Interviewer: The starting design is a 69-residue minibinder against the protein-lysine N-methyltransferase CG9643.

The target sequence is: MDSELNGSELGTKEFWESSYNREIRNYKSHGDVGEIWFDESAQWRTIDWLLNEEKIDKEASRVLDLGCGNGMFLVGLANEGFTGDLTGVDYSPKAVELAQNIAEDNKLSITYKVADLTQPQNELGQFDVVHDKGTYDAVSLCPDNAKEKRALYLDTVEKLLRTADSLFVITSCNWTEDELVDSFAEKFVKYYTIPTPTFKFGGKVGNVVTSIVFKRKKE

The binder starts as: MSETTFMMAKRLLRYVKLGAELSDNPLYMEVFEEFKEIVKGAKDLTFEEVLEELKELVKEYGLKFEVNN

How does it sit?

Designer: Its first helix lies along the target. There, binder Met7 and Met8 rest against target Cys173 and nearby residues, while binder Arg11 hydrogen-bonds to the target's backbone. Binder Leu12, Tyr15, Val16 and Phe65 gather around target Phe199 and Phe201, and the binder's tail pairs with the backbone of target Thr198 and Lys200. All structures and shifts in binding here are computed, not measured. Each mutant is compared with the best design so far, the reference.

Interviewer: Would changing binder lysine 64 to proline be a gain or a loss for binding?

Designer: Neither, by prediction. This loop lysine only grazes target Lys200 and Phe201, and proline still grazes Lys200, so little seems to be at stake. The reference stays.

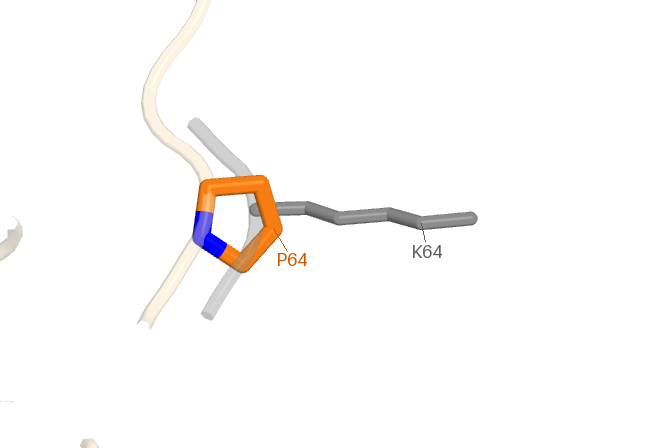
Lysine 64 to proline, with the old side chain gray and the new one orange; target residues, blue in close-ups, are too distant to be drawn here. Here and below, any dashes link polar atoms that lie close in one sampled model; some don't hold up in repeat predictions, and the text doesn't count them.

Interviewer: True or false: the valine 16 to tyrosine mutant binds about as well as the reference?

Designer: False; it is predicted to bind far worse. Both residues meet target Phe201 from the first helix, and contacts even appear elsewhere, such as binder Met8 with target Trp37. The contacts don't explain the loss, though tyrosine may be too bulky here. Valine stays.

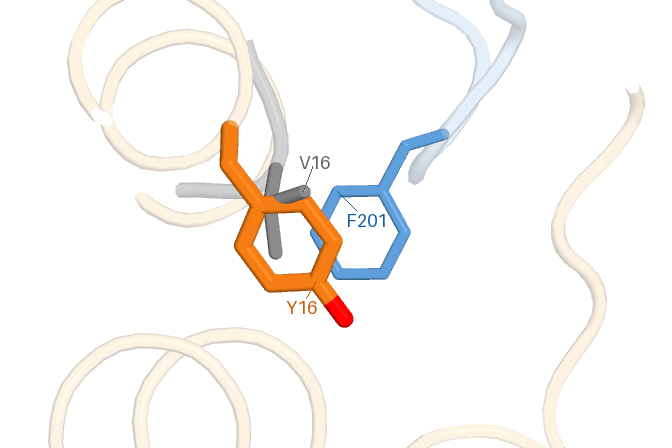
Valine 16 to tyrosine, with target Phe201.

Interviewer: Would leucine 12 to tyrosine be a step backward?

Designer: Yes, predicted binding worsens sharply. Leucine, on the first helix, nestles against target Phe199 and Val208, whereas the tyrosine mutant cannot be placed reliably. Perhaps this greasy spot has no room for a larger ring with a polar tip. Leucine is kept.

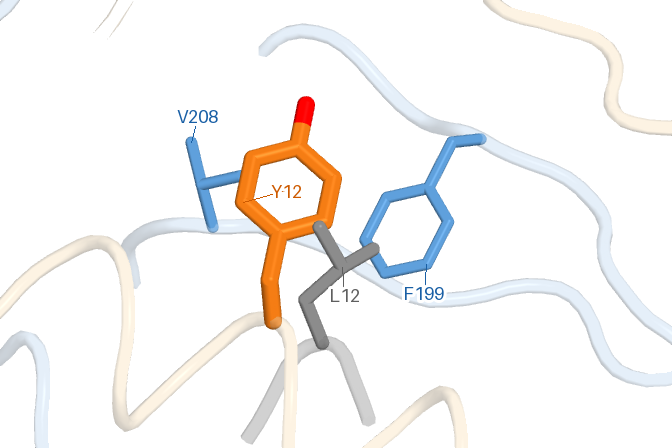
Leucine 12 to tyrosine, with target Phe199 and Val208.

Interviewer: What happens if we go with glutamate 3 to aspartate?

Designer: Modelled binding is roughly unchanged. Early in the first helix, glutamate touches target Glu9, Leu10 and Phe15, with its charge close to the like charge of Glu9. The shorter aspartate holds no steady contact, so reduced repulsion may offset lost packing. The reference stands.

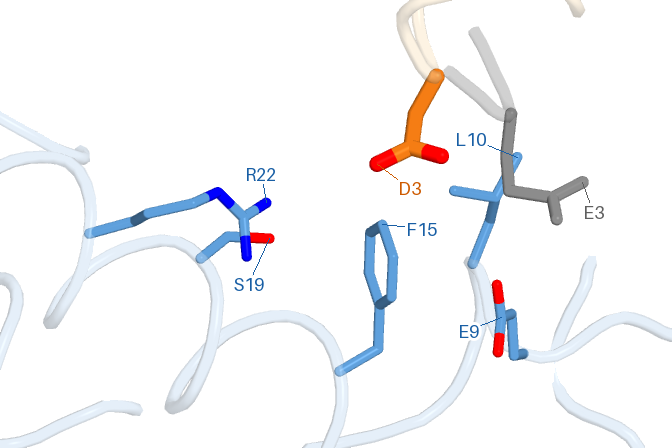
Glutamate 3 to aspartate, with target residues including Glu9, Leu10 and Phe15.

Interviewer: Is glutamate 66 to lysine a gain or a loss?

Designer: Neither is predicted. This strand residue stops leaning on target Lys200 but keeps its backbone hydrogen bond to it. That bond needs no particular side chain, which probably explains why reversing the charge is tolerated. Glutamate stays.

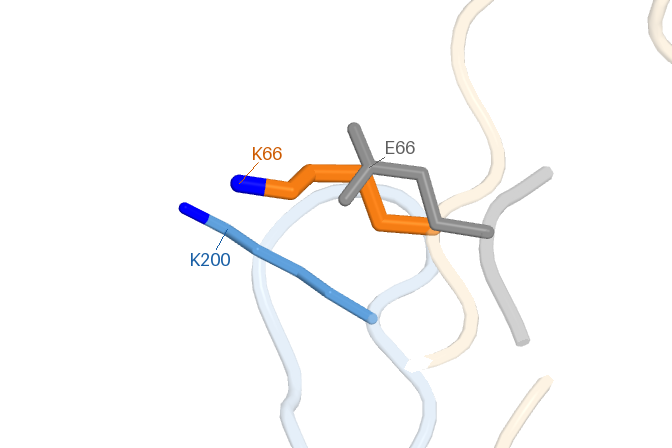
Glutamate 66 to lysine, with target Lys200.

Interviewer: I claim that glutamate 66 to tryptophan leaves binding about equal. True or false?

Designer: True, in the predictions. Like glutamate, tryptophan lies against target Lys200 and makes the backbone bond. The big ring apparently adds nothing useful, and it isn't carried forward.

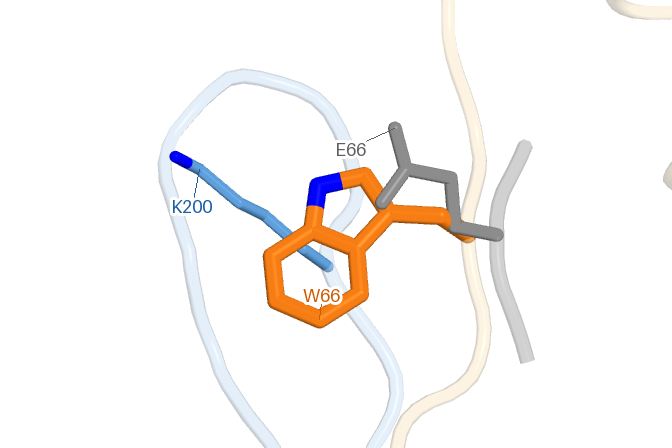
Glutamate 66 to tryptophan, with target Lys200.

Interviewer: Would leucine 18 to alanine set the binder back?

Designer: No, it is a large predicted step forward, and this mutant becomes the reference. Either residue touches target Lys204 from the first helix, but the surroundings differ. Binder Tyr15 gains hydrogen bonds to the backbone of target Phe199 and Lys200, and binder Arg14 to that of target Asn174, although binder Leu12 loses touch with Phe199. The smaller side chain may let the helix settle into a better position.

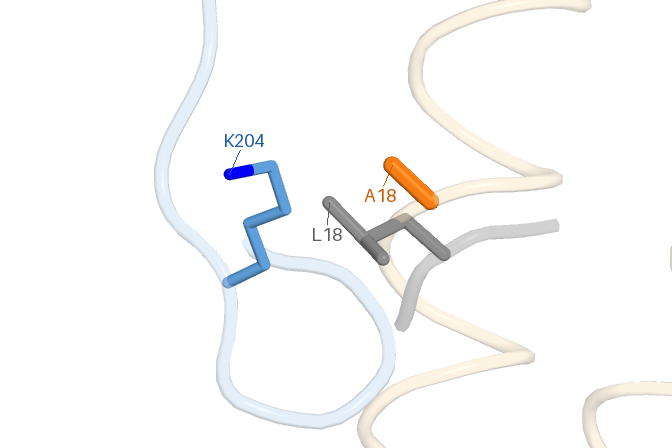
Leucine 18 to alanine, with target Lys204.

Interviewer: What does glutamate 3 to phenylalanine do to binding?

Designer: It is predicted to improve it. In the current reference, the glutamate has no stable partner, while phenylalanine reaches target Leu10 and Trp16. Binder Phe6 and Lys10 also pick up target Leu5. Covering nonpolar surface plausibly accounts for the gain. The new reference carries both Phe3 and Ala18.

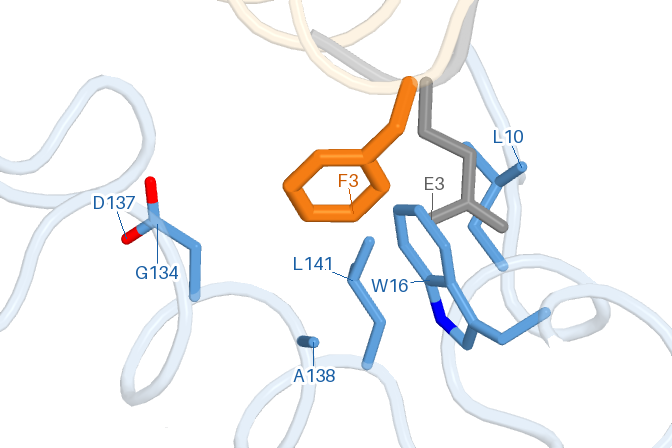
Glutamate 3 to phenylalanine, with the old binder laid onto the new pose and target residues including Leu10 and Trp16.

Interviewer: Would phenylalanine 32 to arginine be a gain or a loss?

Designer: A predicted loss. The ring, on the second helix, rests against target Glu4, which arginine hardly reaches despite its opposite charge. Some packing appears elsewhere, but binder Tyr15 loses its hydrogen bonds to the backbone of target Phe199, Lys200 and Phe201, which may be the real cost. Phenylalanine stays.

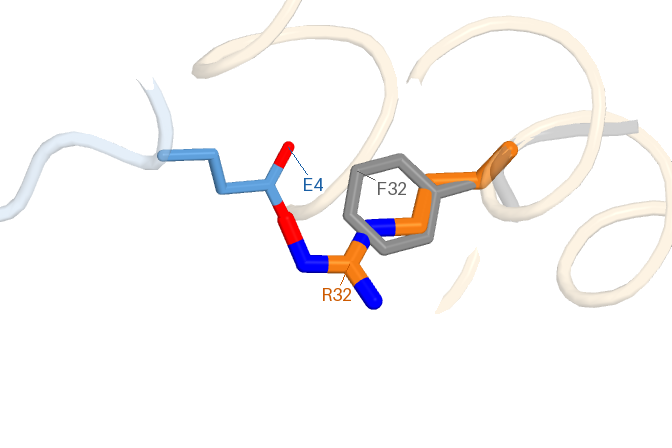
Phenylalanine 32 to arginine, with target Glu4.

Interviewer: True or false: leucine 54 to phenylalanine binds about like the reference?

Designer: True, as modelled. From the third helix, leucine just brushes target Phe201, and phenylalanine makes fuller contact. Other binder residues already surround that ring, so more cover may be redundant. The reference is unchanged.

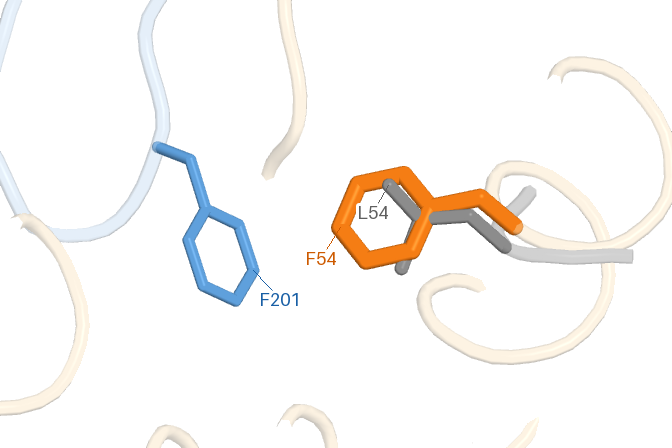
Leucine 54 to phenylalanine, with target Phe201.

Interviewer: Is methionine 7 to leucine a step backward?

Designer: No, the prediction is more like standing still. Both fit against target Asp137, Leu141, Cys173 and Asn174 from the first helix, so either nonpolar side chain seems to serve. Binder Thr4 and Lys36 lose some packing at no evident cost. Methionine remains.

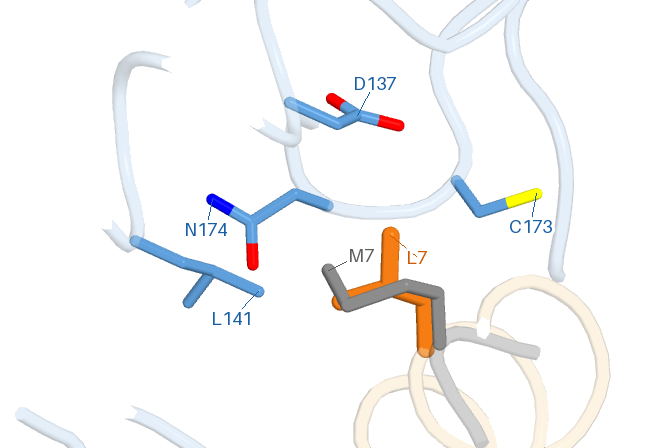
Methionine 7 to leucine, with target Asp137, Leu141, Cys173 and Asn174.

Interviewer: What happens with phenylalanine 32 to tyrosine?

Designer: Computed binding hardly moves, so the reference holds. Tyrosine gives up the contact with target Glu4, and binder Lys17 and Lys36 lose their salt bridges to it. That suggests Glu4 contributes little, and that arginine's trouble here lies elsewhere, perhaps in removing an aromatic ring that supports the binder's shape.

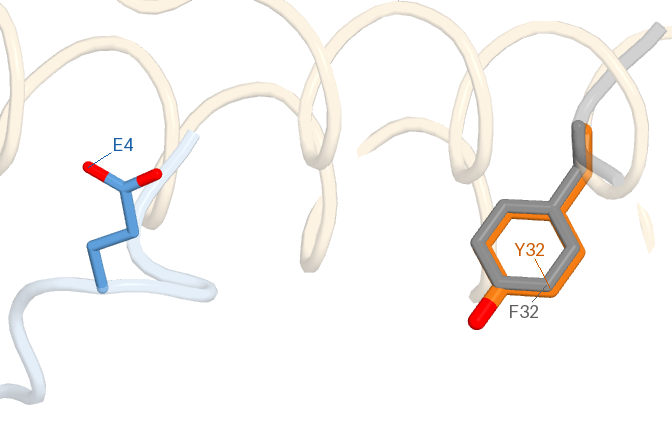
Phenylalanine 32 to tyrosine, with target Glu4.

Interviewer: Gain or loss for phenylalanine 3 to valine?

Designer: Neither is expected. Valine keeps target Leu10 and Trp16, adds Phe15 and Trp37, and hydrogen-bonds through its backbone to target Glu35, while contacts elsewhere lapse, including binder Thr4 with Trp37. Nonpolar character seems to matter more here than a ring does. Phenylalanine is retained.

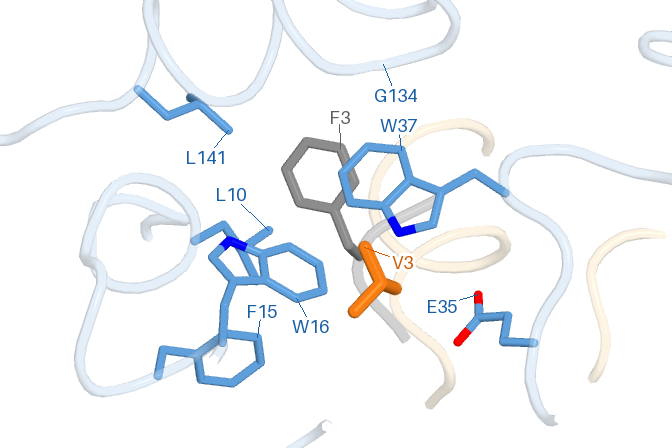
Phenylalanine 3 to valine, with target residues including Leu10, Phe15, Trp16, Glu35 and Trp37.

Interviewer: The claim is that arginine 11 to asparagine makes little difference. True or false?

Designer: False; predicted binding is weaker. From the first helix, arginine hydrogen-bonds to the backbone of target Ser172, Cys173, Trp175 and Asn207, and also bonds to Thr210. Asparagine reaches the backbone of Cys173, Asn207 and Val208 but loses Ser172, Trp175 and Thr210. It is probably too short to span the site, so arginine stays.

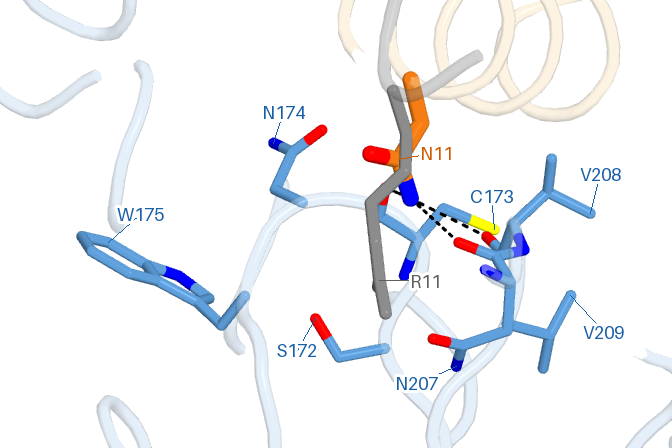
Arginine 11 to asparagine, with target residues including Ser172, Cys173, Trp175, Asn207 and Val208.

Interviewer: Would valine 67 to leucine be a step backward?

Designer: Yes, modelled binding worsens. Both touch target Phe199 from the binder's strand, and contacts elsewhere are both gained and lost, so they give no clear explanation. Valine's branching near the backbone generally suits strands, which may matter here. It is kept.

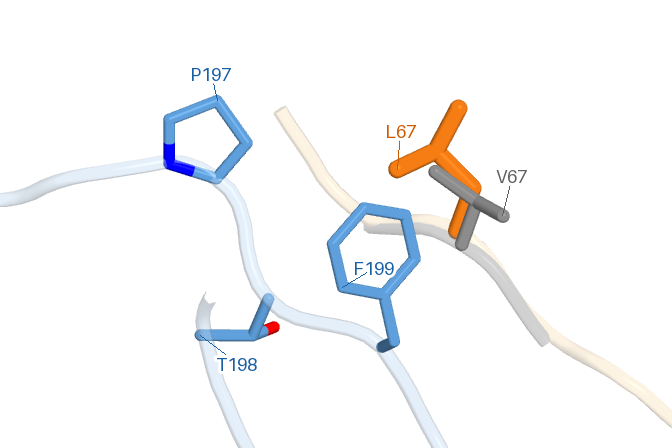
Valine 67 to leucine, with target Pro197, Thr198 and Phe199.

Interviewer: What happens if we change asparagine 69 to aspartate?

Designer: Nothing much, by prediction. Either residue, at the binder's very end, only skims target Pro197, so the added charge probably has little to act on. The reference stays.

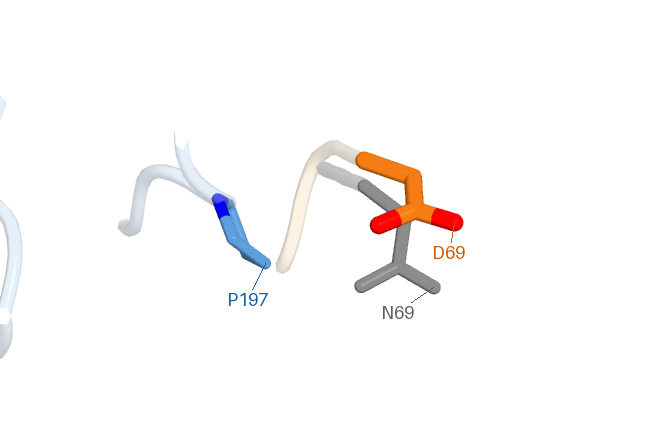
Asparagine 69 to aspartate, with target Pro197.

Interviewer: Which design comes out best overall?

Designer: The one combining leucine 18 to alanine with glutamate 3 to phenylalanine. It is predicted to bind far better than the start, with a confidently modelled interface.

Its sequence is: MSFTTFMMAKRLLRYVKAGAELSDNPLYMEVFEEFKEIVKGAKDLTFEEVLEELKELVKEYGLKFEVNN

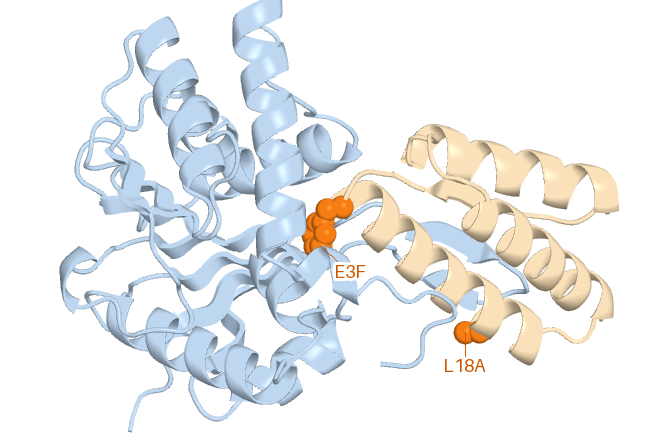
The whole final complex, with the target pale blue, the binder pale orange, and the changed side chains, Phe3 and Ala18, as orange spheres.

Interviewer: So what does this target want from a binder?

Designer: The predictions favor a closely fitted first helix. That means a nonpolar residue at binder position 3 for target Leu10 and Trp16, methionine or leucine at 7, and arginine at 11 for its far-reaching hydrogen bonds. They also favor small alanine at 18, with binder Tyr15 bonded to the backbone around target Lys200. Beyond that helix, they prefer an aromatic ring at binder position 32 and valine at 67, while 54, 64, 66 and 69 tolerate the changes tried.

Above all, they argue against tyrosine in place of binder Leu12 or Val16, where compact nonpolar side chains face target Val208 and Phe201. Asparagine at 11, arginine at 32 and leucine at 67 are also disfavored.